Side-chain replacements in a nanobody against a Janthinobacterium protein

A phenylalanine on a beta strand, with a second one right beside it, marks this site on a cyclic nucleotide-binding domain-containing protein from Janthinobacterium. Several arginines lie nearby. The binder is a nanobody with three binding loops, CDR1 to CDR3. All structures and binding effects here are computed, and only experiments could confirm them.

Target sequence: MRVAIVPRDNADLLVHRVSSRGLARGDAVWYITRDRQEATARVFFVSQGMAQLKICFVDSHGEAGWQVPRPRHIQL

Starting nanobody: DVQLVESGGGSVQAGGSLRLSCAASGKSFFIWSYGWFRQAPGKEREGVAAGDAIDGDTYYADSVKGRFTVSLDNAENTVYLQMNSLKPEDTALYYCAALVEYDDSSGKPVMQWYWGQGTQVTVSS

Predicted starting complex, target first:
């Protein structure tokens, strides 16, 4: 899936990044890894014009979440 | 902080080839994604080629597909664009871009796009 990192006001999804796989849950709390064997989903980070999903990283779990209705075809 | 510097631009006749380089420098960082953009006079900037450093996936604009090849040398932190079978319509200012991850002063990971200053490519008929 092609994803762009954008300012908060332009994001479809606010994402809280966590430091271990065991802490990741739902659509909005991500464990981002460079290890292909650890990853459960493939993300290709691209510019906004090429993206299927626009995200912004946030510092707390309480801020994380969809800013638009969840797209039916998106798998996270 | 990270800096991108392009090189390899110049003038070439139609049908020729050029190889653009983009050296990334800075303290301890990781490139997640890399790409090339171009802007011709009076036109909007357009994406030309992009690559994913983890899985090696690439994406090309239809106008350059089959003629241009983007690549990354991870050991040298250098992004390349091989441009073959060049046409006059490829004339533009070419920009390198990369999504880079580094730890800020507090040790927190930051992912941010960096852009080069651009290198001119001119293709004459």
């Amino acid at each position: 899936m092609r994803v762009a990192i954008v300012p908060r006001d332009n994001a479809d999804l606010l994402v809280h990044r966590v430091s271990s796989r065991g802490l990741a849950r739902g659509d909005a709390v991500w464990y981002i890894t460079r290890d292909r064997q650890e990853a459960t989903a493939r993300v290709f980070f691209v510019s906004q014009g090429m993206a299927q999903l626009k995200i912004c990283f946030v510092d707390s779990h309480g801020e994380a979440g969809w800013q638009v209705p969840r797209p039916r075809h998106i798998q996270l | 902080d990270v800096q991108l510097v392009e090189s390899g631009g110049g003038s070439v006749q139609a049908g020729g080839s050029l190889r653009l380089s983009c050296a990334a420098s800075g303290k301890s960082f990781f490139i997640w994604s890399y790409g090339w953009f171009r802007q011709a006079p009076g036109k909007e900037r357009e994406g030309v080629a992009a690559g994913d450093a983890i899985d090696g996936d690439t994406y090309y604009a239809d106008s350059v597909k089959g003629r241009f090849t983007v690549s990354l040398d991870n050991a040298e932190n250098t992004v390349y664009l091989q441009m073959n079978s060049l046409k006059p319509e490829d004339t533009a200012l070419y920009y390198c871009a990369a999504l880079v991850e580094y730890d800020d002063s507090s040790g927190k990971p930051v992912m941010q796009w960096y852009w080069g200053q651009g290198t001119q490519v001119t293709v004459s008929s």

Numbering runs sequentially along each chain, without an antibody scheme. Each step makes replacements in the parent, the best design up to that point.

What does M111R do in CDR3? Prediction: the variant binds far worse. The binder's Met111 lies against the target's Ile5, Phe45 and Phe57, and with arginine there the complex cannot be modelled reliably. This greasy patch probably has no way to compensate a buried charge.

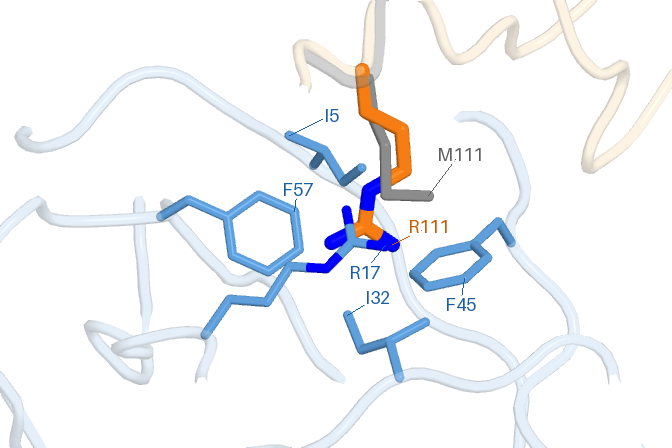
M111R overlaid on the parent's pose, with the old side chain gray, the new one orange, and target residues including Ile5, Phe45 and Phe57 blue. Throughout, dashed lines are the polar contacts of just the one model drawn; the text follows the consensus of the predictions, so the two can differ.

How do L99W and W113L fare together in CDR3? Prediction: they score far below the parent, with no dependable binding geometry. The binder's Leu99 touches the target's Ile5 and Phe45, while its Trp113 covers the target's Val46. Swapping them keeps both positions hydrophobic, so shape seems to matter as well as greasiness.

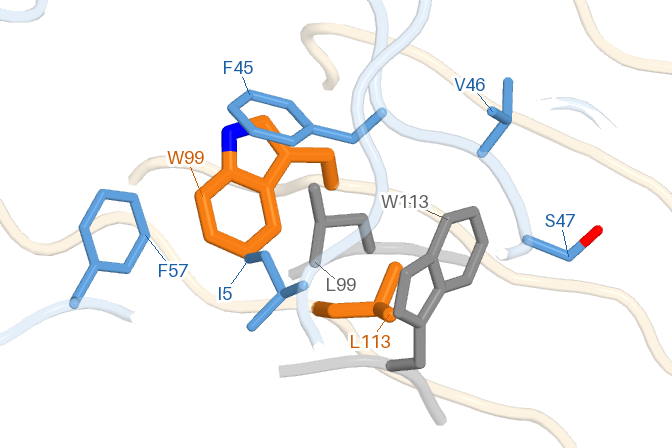
L99W and W113L with the target's Ile5, Phe45, Val46, Ser47 and Phe57.

What about D52Y in CDR2? Prediction: it is strongly unfavorable. The binder's Asp52 rests against the target's Phe44, which might seem to invite an aromatic partner. Yet the variant finds no clear placement, perhaps because a ring needs more room than this spot offers.

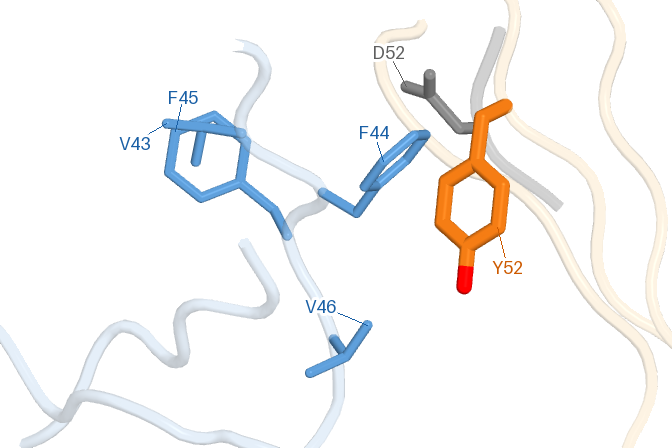
D52Y beside target residues Val43 to Val46.

What happens with G51P and Y59F, both in CDR2? Prediction: binding is much worse, and the docking becomes uncertain. In the parent, Gly51 grazes the target's Phe44 and Tyr59 meets the target's Met50. Proline restricts the backbone and removes a hydrogen-bond donor, making it the likelier cause, though the pair cannot prove that.

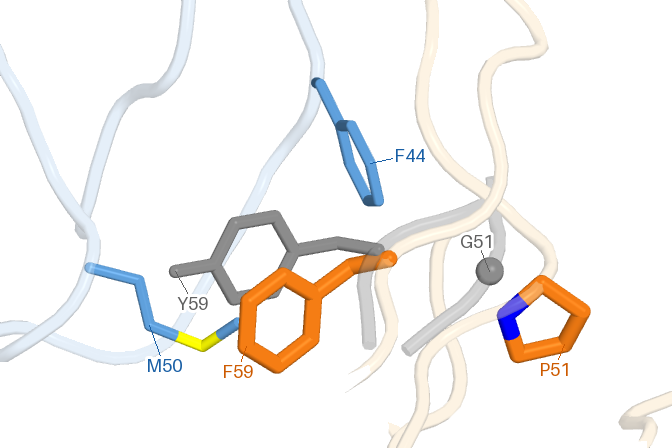
G51P and Y59F overlaid on the parent's pose, near the target's Phe44 and Met50.

How does the nanobody respond to W32Q in CDR1 with I54V in CDR2? Prediction: it scores far below the parent and has no convincing fit. The binder's Trp32 spans the target's Ile32, Arg34 and Phe45, and its Ile54 also leans on Arg34. Both replacements remove nonpolar surface, and glutamine is probably a poor substitute for a broad ring.

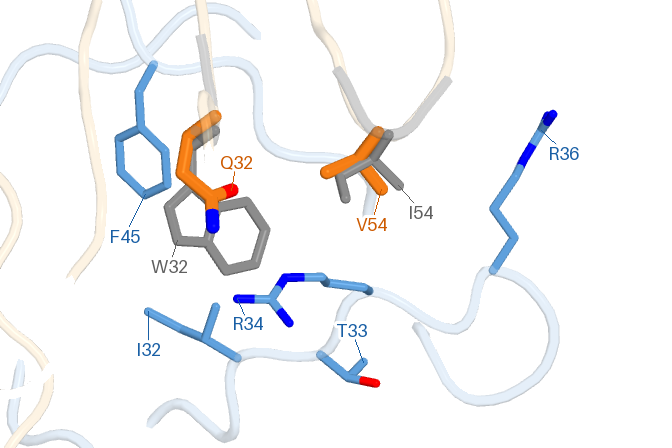
W32Q and I54V with the target's Ile32, Thr33, Arg34, Arg36 and Phe45.

What comes of pairing Y59F in CDR2 with L99M in CDR3? Prediction: this design binds better. Without its hydroxyl, the binder's ring at 59 keeps the target's Met50 and also reaches Arg2 and Phe44. The binder's Met99 holds the same partners as leucine, the target's Ile5 and Phe45, while its Glu101 loses a salt bridge to the target's Arg34. The wider ring contact may explain the gain, but either replacement could contribute. Both enter the parent.

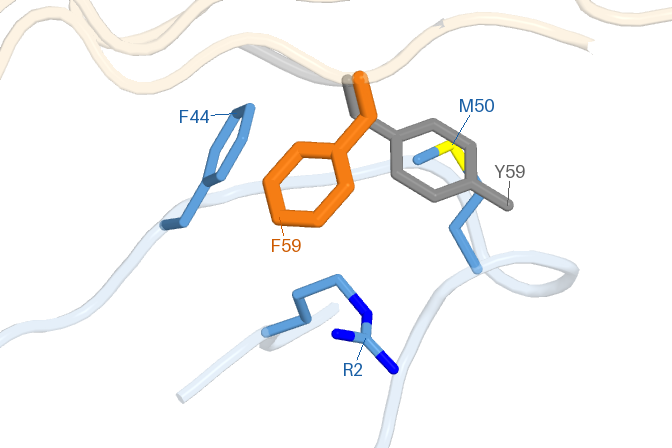
Y59F among the target's Arg2, Phe44 and Met50.

What is the effect of I54S and F59Y in CDR2? Prediction: the pair is unfavorable. The binder's Ile54 now lies against the target's Arg34 and Arg36, whereas serine only brushes Arg36. Tyrosine at 59 keeps the target's Phe44 but lets go of Arg2 and Met50, and the binder's Asp57 also leaves Phe44. Two more polar side chains appear to loosen the loop's fit.

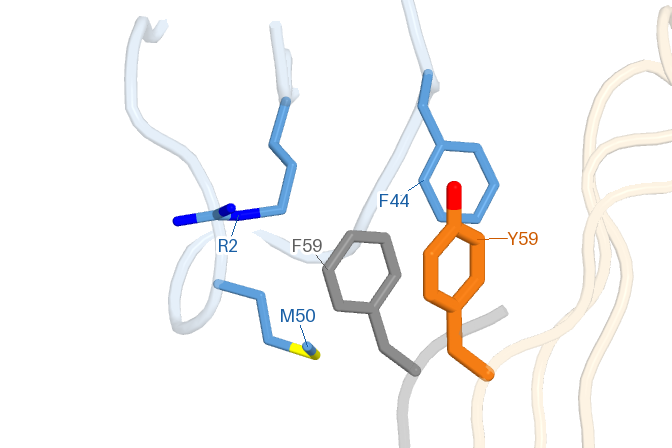
F59Y with the target's Arg2, Phe44 and Met50.

Where do S33R in CDR1 and G56H in CDR2 leave the design? Prediction: far below the parent, with its position on the target unresolved. The binder's Ser33 nestles against the target's Phe45 and hydrogen-bonds to its backbone, a close approach that arginine may be too long to make. The binder's Gly56 has no regular partner, though histidine could alter the loop's shape.

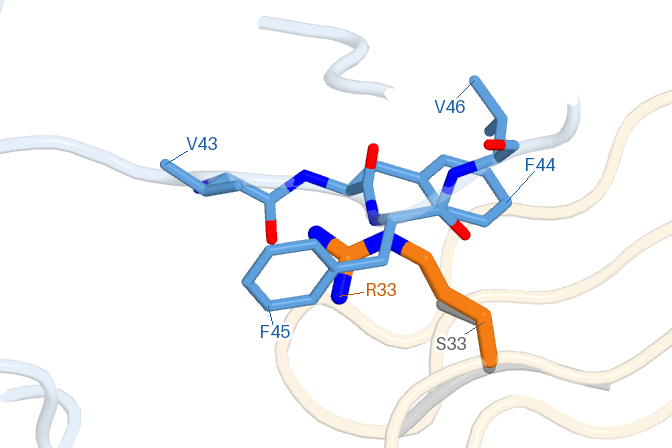
S33R overlaid on the parent's pose, beside target residues Val43 to Val46.

How do D52L and D57Y play out in CDR2? Prediction: the variant binds much worse and cannot be docked with confidence. Both binder aspartates touch the target's Phe44. As with tyrosine at 52 earlier, extra hydrophobic bulk does not help, possibly because it crowds the ring or disturbs the loop.

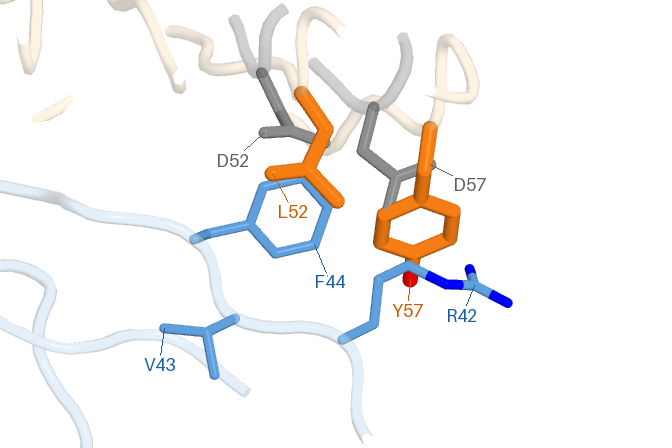
D52L and D57Y near the target's Arg42, Val43 and Phe44.

What does G51Q do by itself in CDR2? Prediction: it scores above the parent. Like glycine, glutamine only skims the target's Phe44, so the effect looks indirect, perhaps a shift in the loop. The binder's Ala50 gains contact with that ring, its Asp55 with the target's Arg36, and its framework Phe37 with the target's Ser47. Meanwhile, the binder's Ser33 and Ile54 ease away from the target's Phe45 and Arg34, respectively. Gln51 is carried forward.

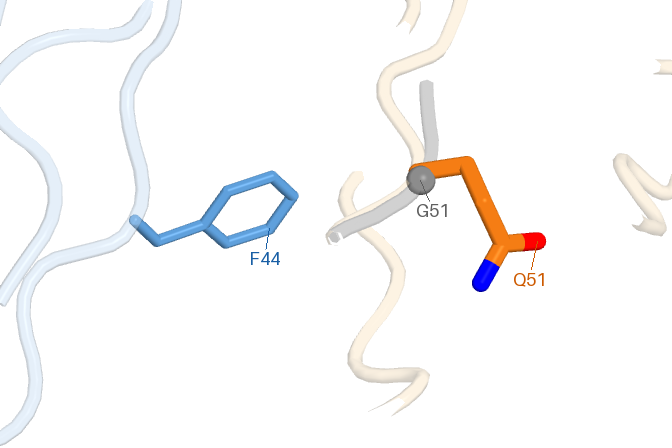
G51Q next to the target's Phe44.

And D55R with D57G, also in CDR2? Prediction: the combination is favorable. The binder's Asp55 gives up a salt bridge with the target's Arg36, and arginine instead hydrogen-bonds to the backbone of the target's Ala39 and Ala41. Glycine at 57 retains only a faint touch on the target's Phe44. In CDR3, Glu101 settles against the target's Arg34 and Pro109 leaves the target's Arg17. Backbone carbonyls are good partners for arginine, and glycine may help the loop reach them, but their contributions cannot be separated. Both join the parent.

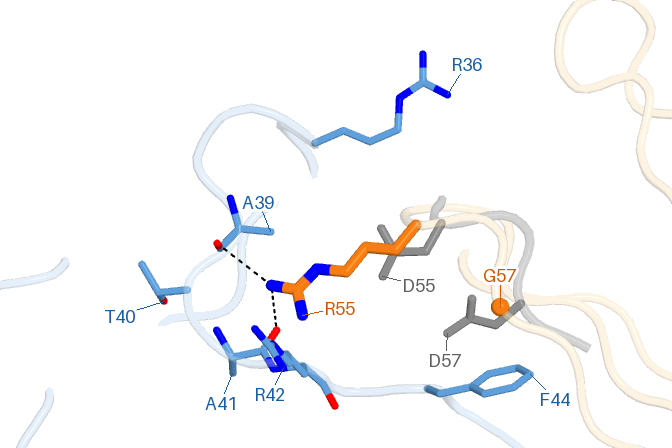
D55R and D57G with the target's Arg36, Ala39 to Arg42, and Phe44.

What follows from F59L in CDR2 and D103L in CDR3? Prediction: binding is worse. Leucine at 59 still meets the target's Arg2 and Met50. Leucine at 103, however, cannot maintain aspartate's salt bridge to the target's Arg34, and the binder's Glu101 also stops resting against that arginine. The lost charge pairing is the more visible explanation.

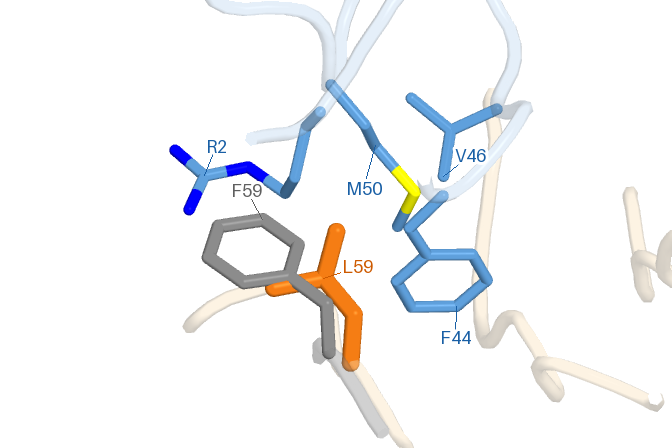
F59L with the target's Arg2, Phe44, Val46 and Met50.

How do F30E and S33G compare in CDR1? Prediction: they score below the parent. Glutamate at 30 keeps phenylalanine's contact with the target's Arg34 and adds a salt bridge. The binder's Ile54 gains contact with Arg34 and a backbone hydrogen bond to the target's Arg36, although its Glu101 no longer lies against Arg34. Glycine at 33 loses serine's touch on the target's Phe44 and its hydrogen bond to the Phe45 backbone, which may outweigh the gains.

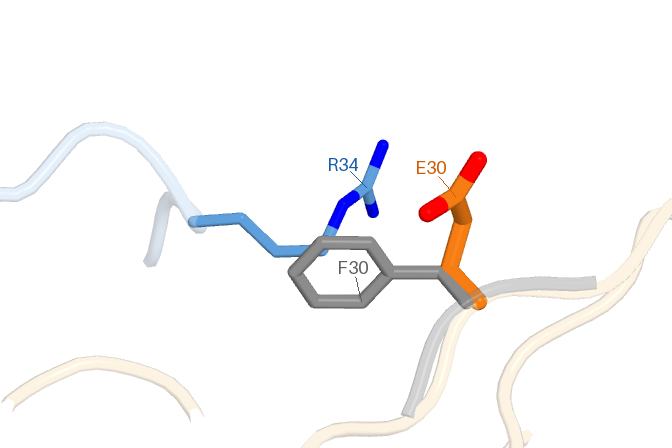
F30E beside the target's Arg34.

What if S33R in CDR1 is combined with F59Y in CDR2? Prediction: the variant binds far worse, and no stable arrangement emerges. The replacements remove the binder's Ser33, bonded to the target's Phe45 backbone, and add a hydroxyl to the ring that meets the target's Arg2 and Met50. Both designs containing Arg33 fall sharply, which suggests limited space there.

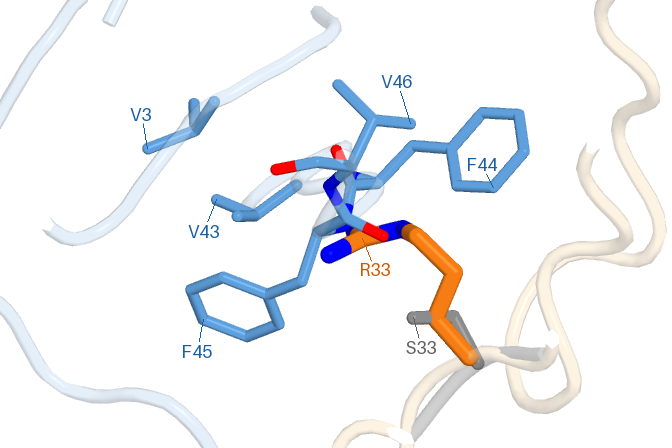
S33R overlaid on the parent's pose, with the target's Val3 and Val43 to Val46.

What do A50G and G57H bring to CDR2? Prediction: a large drop, with an ill-defined complex. The binder's Ala50 sets its methyl group against the target's Phe44, and its Gly57 just reaches the same ring. Removing the methyl could leave a gap, while histidine could crowd the loop.

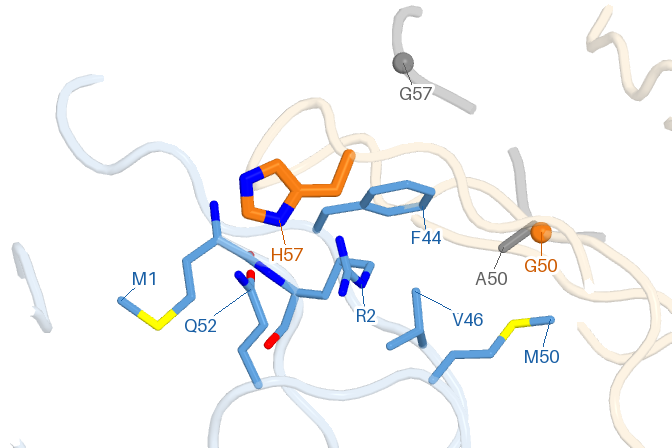
A50G and G57H overlaid on the parent's pose, near target residues including Arg2, Phe44 and Met50.

How does D52Y behave alongside A53I in CDR2? Prediction: the pair is highly unfavorable and yields no trustworthy model. The binder's Asp52 still adjoins the target's Phe44, and its Ala53 lightly touches the target's Arg36. Tyrosine alone scores poorly in an earlier parent, so it could account for this result without any harm from isoleucine.

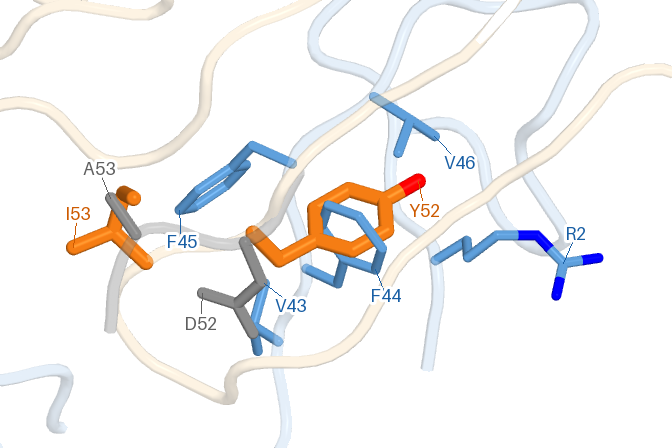
D52Y and A53I overlaid on the parent's pose, with the target's Arg2 and Val43 to Val46.

What is the result of R55D in CDR2 with W113Y in CDR3? Prediction: the design binds worse. Aspartate at 55 forms a salt bridge with the target's Arg42 but loses the bonds to the Ala39 and Ala41 backbone. Tyrosine at 113 gives up tryptophan's contact with the target's Phe45, while touching Val46 and Ser47 and hydrogen-bonding to their backbone. The binder's Pro109 regains the target's Arg17, and its Glu101 slips off the side of the target's Arg34. The new polar contacts apparently do not repay the losses.

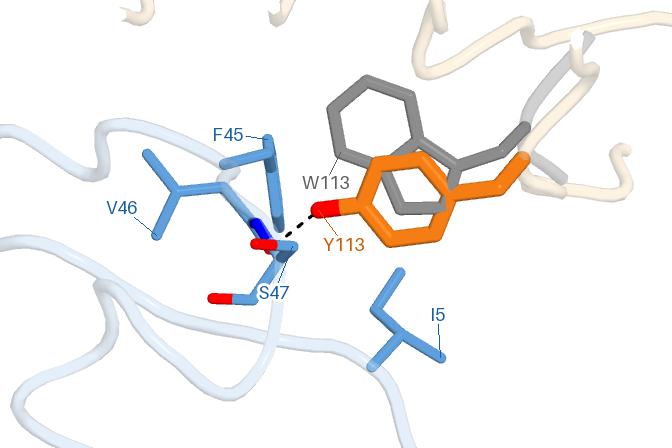
W113Y with the target's Ile5, Phe45, Val46 and Ser47.

What happens when CDR2 takes Q51G and I54V? Prediction: the variant scores far below the parent. Glycine at 51 still skims the target's Phe44, and valine at 54 still meets the target's Arg36. The binder's Ala50 and Ser33 both lose Phe44, with Ser33 shifting toward the target's Phe45. This fits an indirect role for Gln51, but the contacts hardly explain so large a drop.

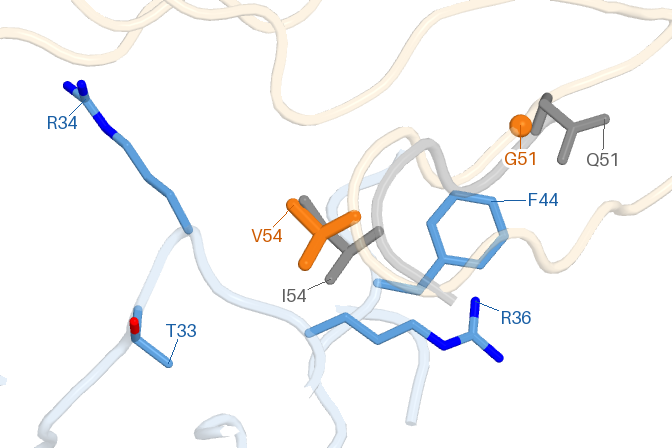
Q51G and I54V with the target's Thr33, Arg34, Arg36 and Phe44.

How do I54L in CDR2 and K108E in CDR3 fare? Prediction: binding is much worse, with no settled orientation. The binder's Lys108 forms a salt bridge with the target's Asp59, so glutamate would probably turn attraction into repulsion. Leucine also reshapes the side chain at 54 that meets the target's Arg36, and may share the cost.

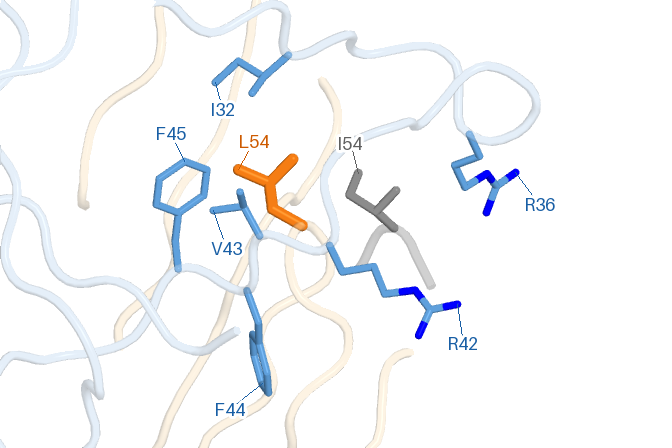
I54L overlaid on the parent's pose, near target residues including Arg36, Arg42 and Phe44.

The best design overall carries G51Q, D55R, D57G, Y59F and L99M. It is predicted to bind far better than the starting nanobody, with moderate confidence in the modelled interface.

Final nanobody: DVQLVESGGGSVQAGGSLRLSCAASGKSFFIWSYGWFRQAPGKEREGVAAQDAIRGGTFYADSVKGRFTVSLDNAENTVYLQMNSLKPEDTALYYCAAMVEYDDSSGKPVMQWYWGQGTQVTVSS

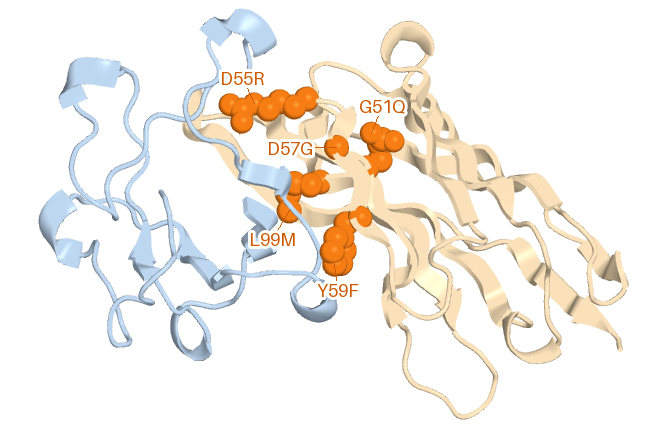
The whole final complex, with the target pale blue, the binder pale orange, and side chains that differ from the start as orange spheres.

The predictions favor a hydrophobic center, with the binder's Trp32, Met99, Met111 and Trp113 around the target's Phe45. Around the target's Phe44, they favor compact binder residues at 33, 50, 52 and 57, including a serine at 33 that bonds to the Phe45 backbone. Glutamine is preferred at binder position 51, phenylalanine at 59 against the target's Arg2 and Met50, and isoleucine at 54 against the target's Arg36.

At the rim, the favored binder offers Arg55 to the backbone of the target's Ala39 and Ala41, Glu101 and Asp103 to the target's Arg34, and Lys108 to the target's Asp59. The clearest things to avoid are arginine at binder position 111 and tyrosine at 52, each tested alone. Paired replacements also caution against bulk at 33, proline at 51, a smaller residue at 32 and reversed charge at 108. An added salt bridge does not by itself ensure better predicted binding to this target.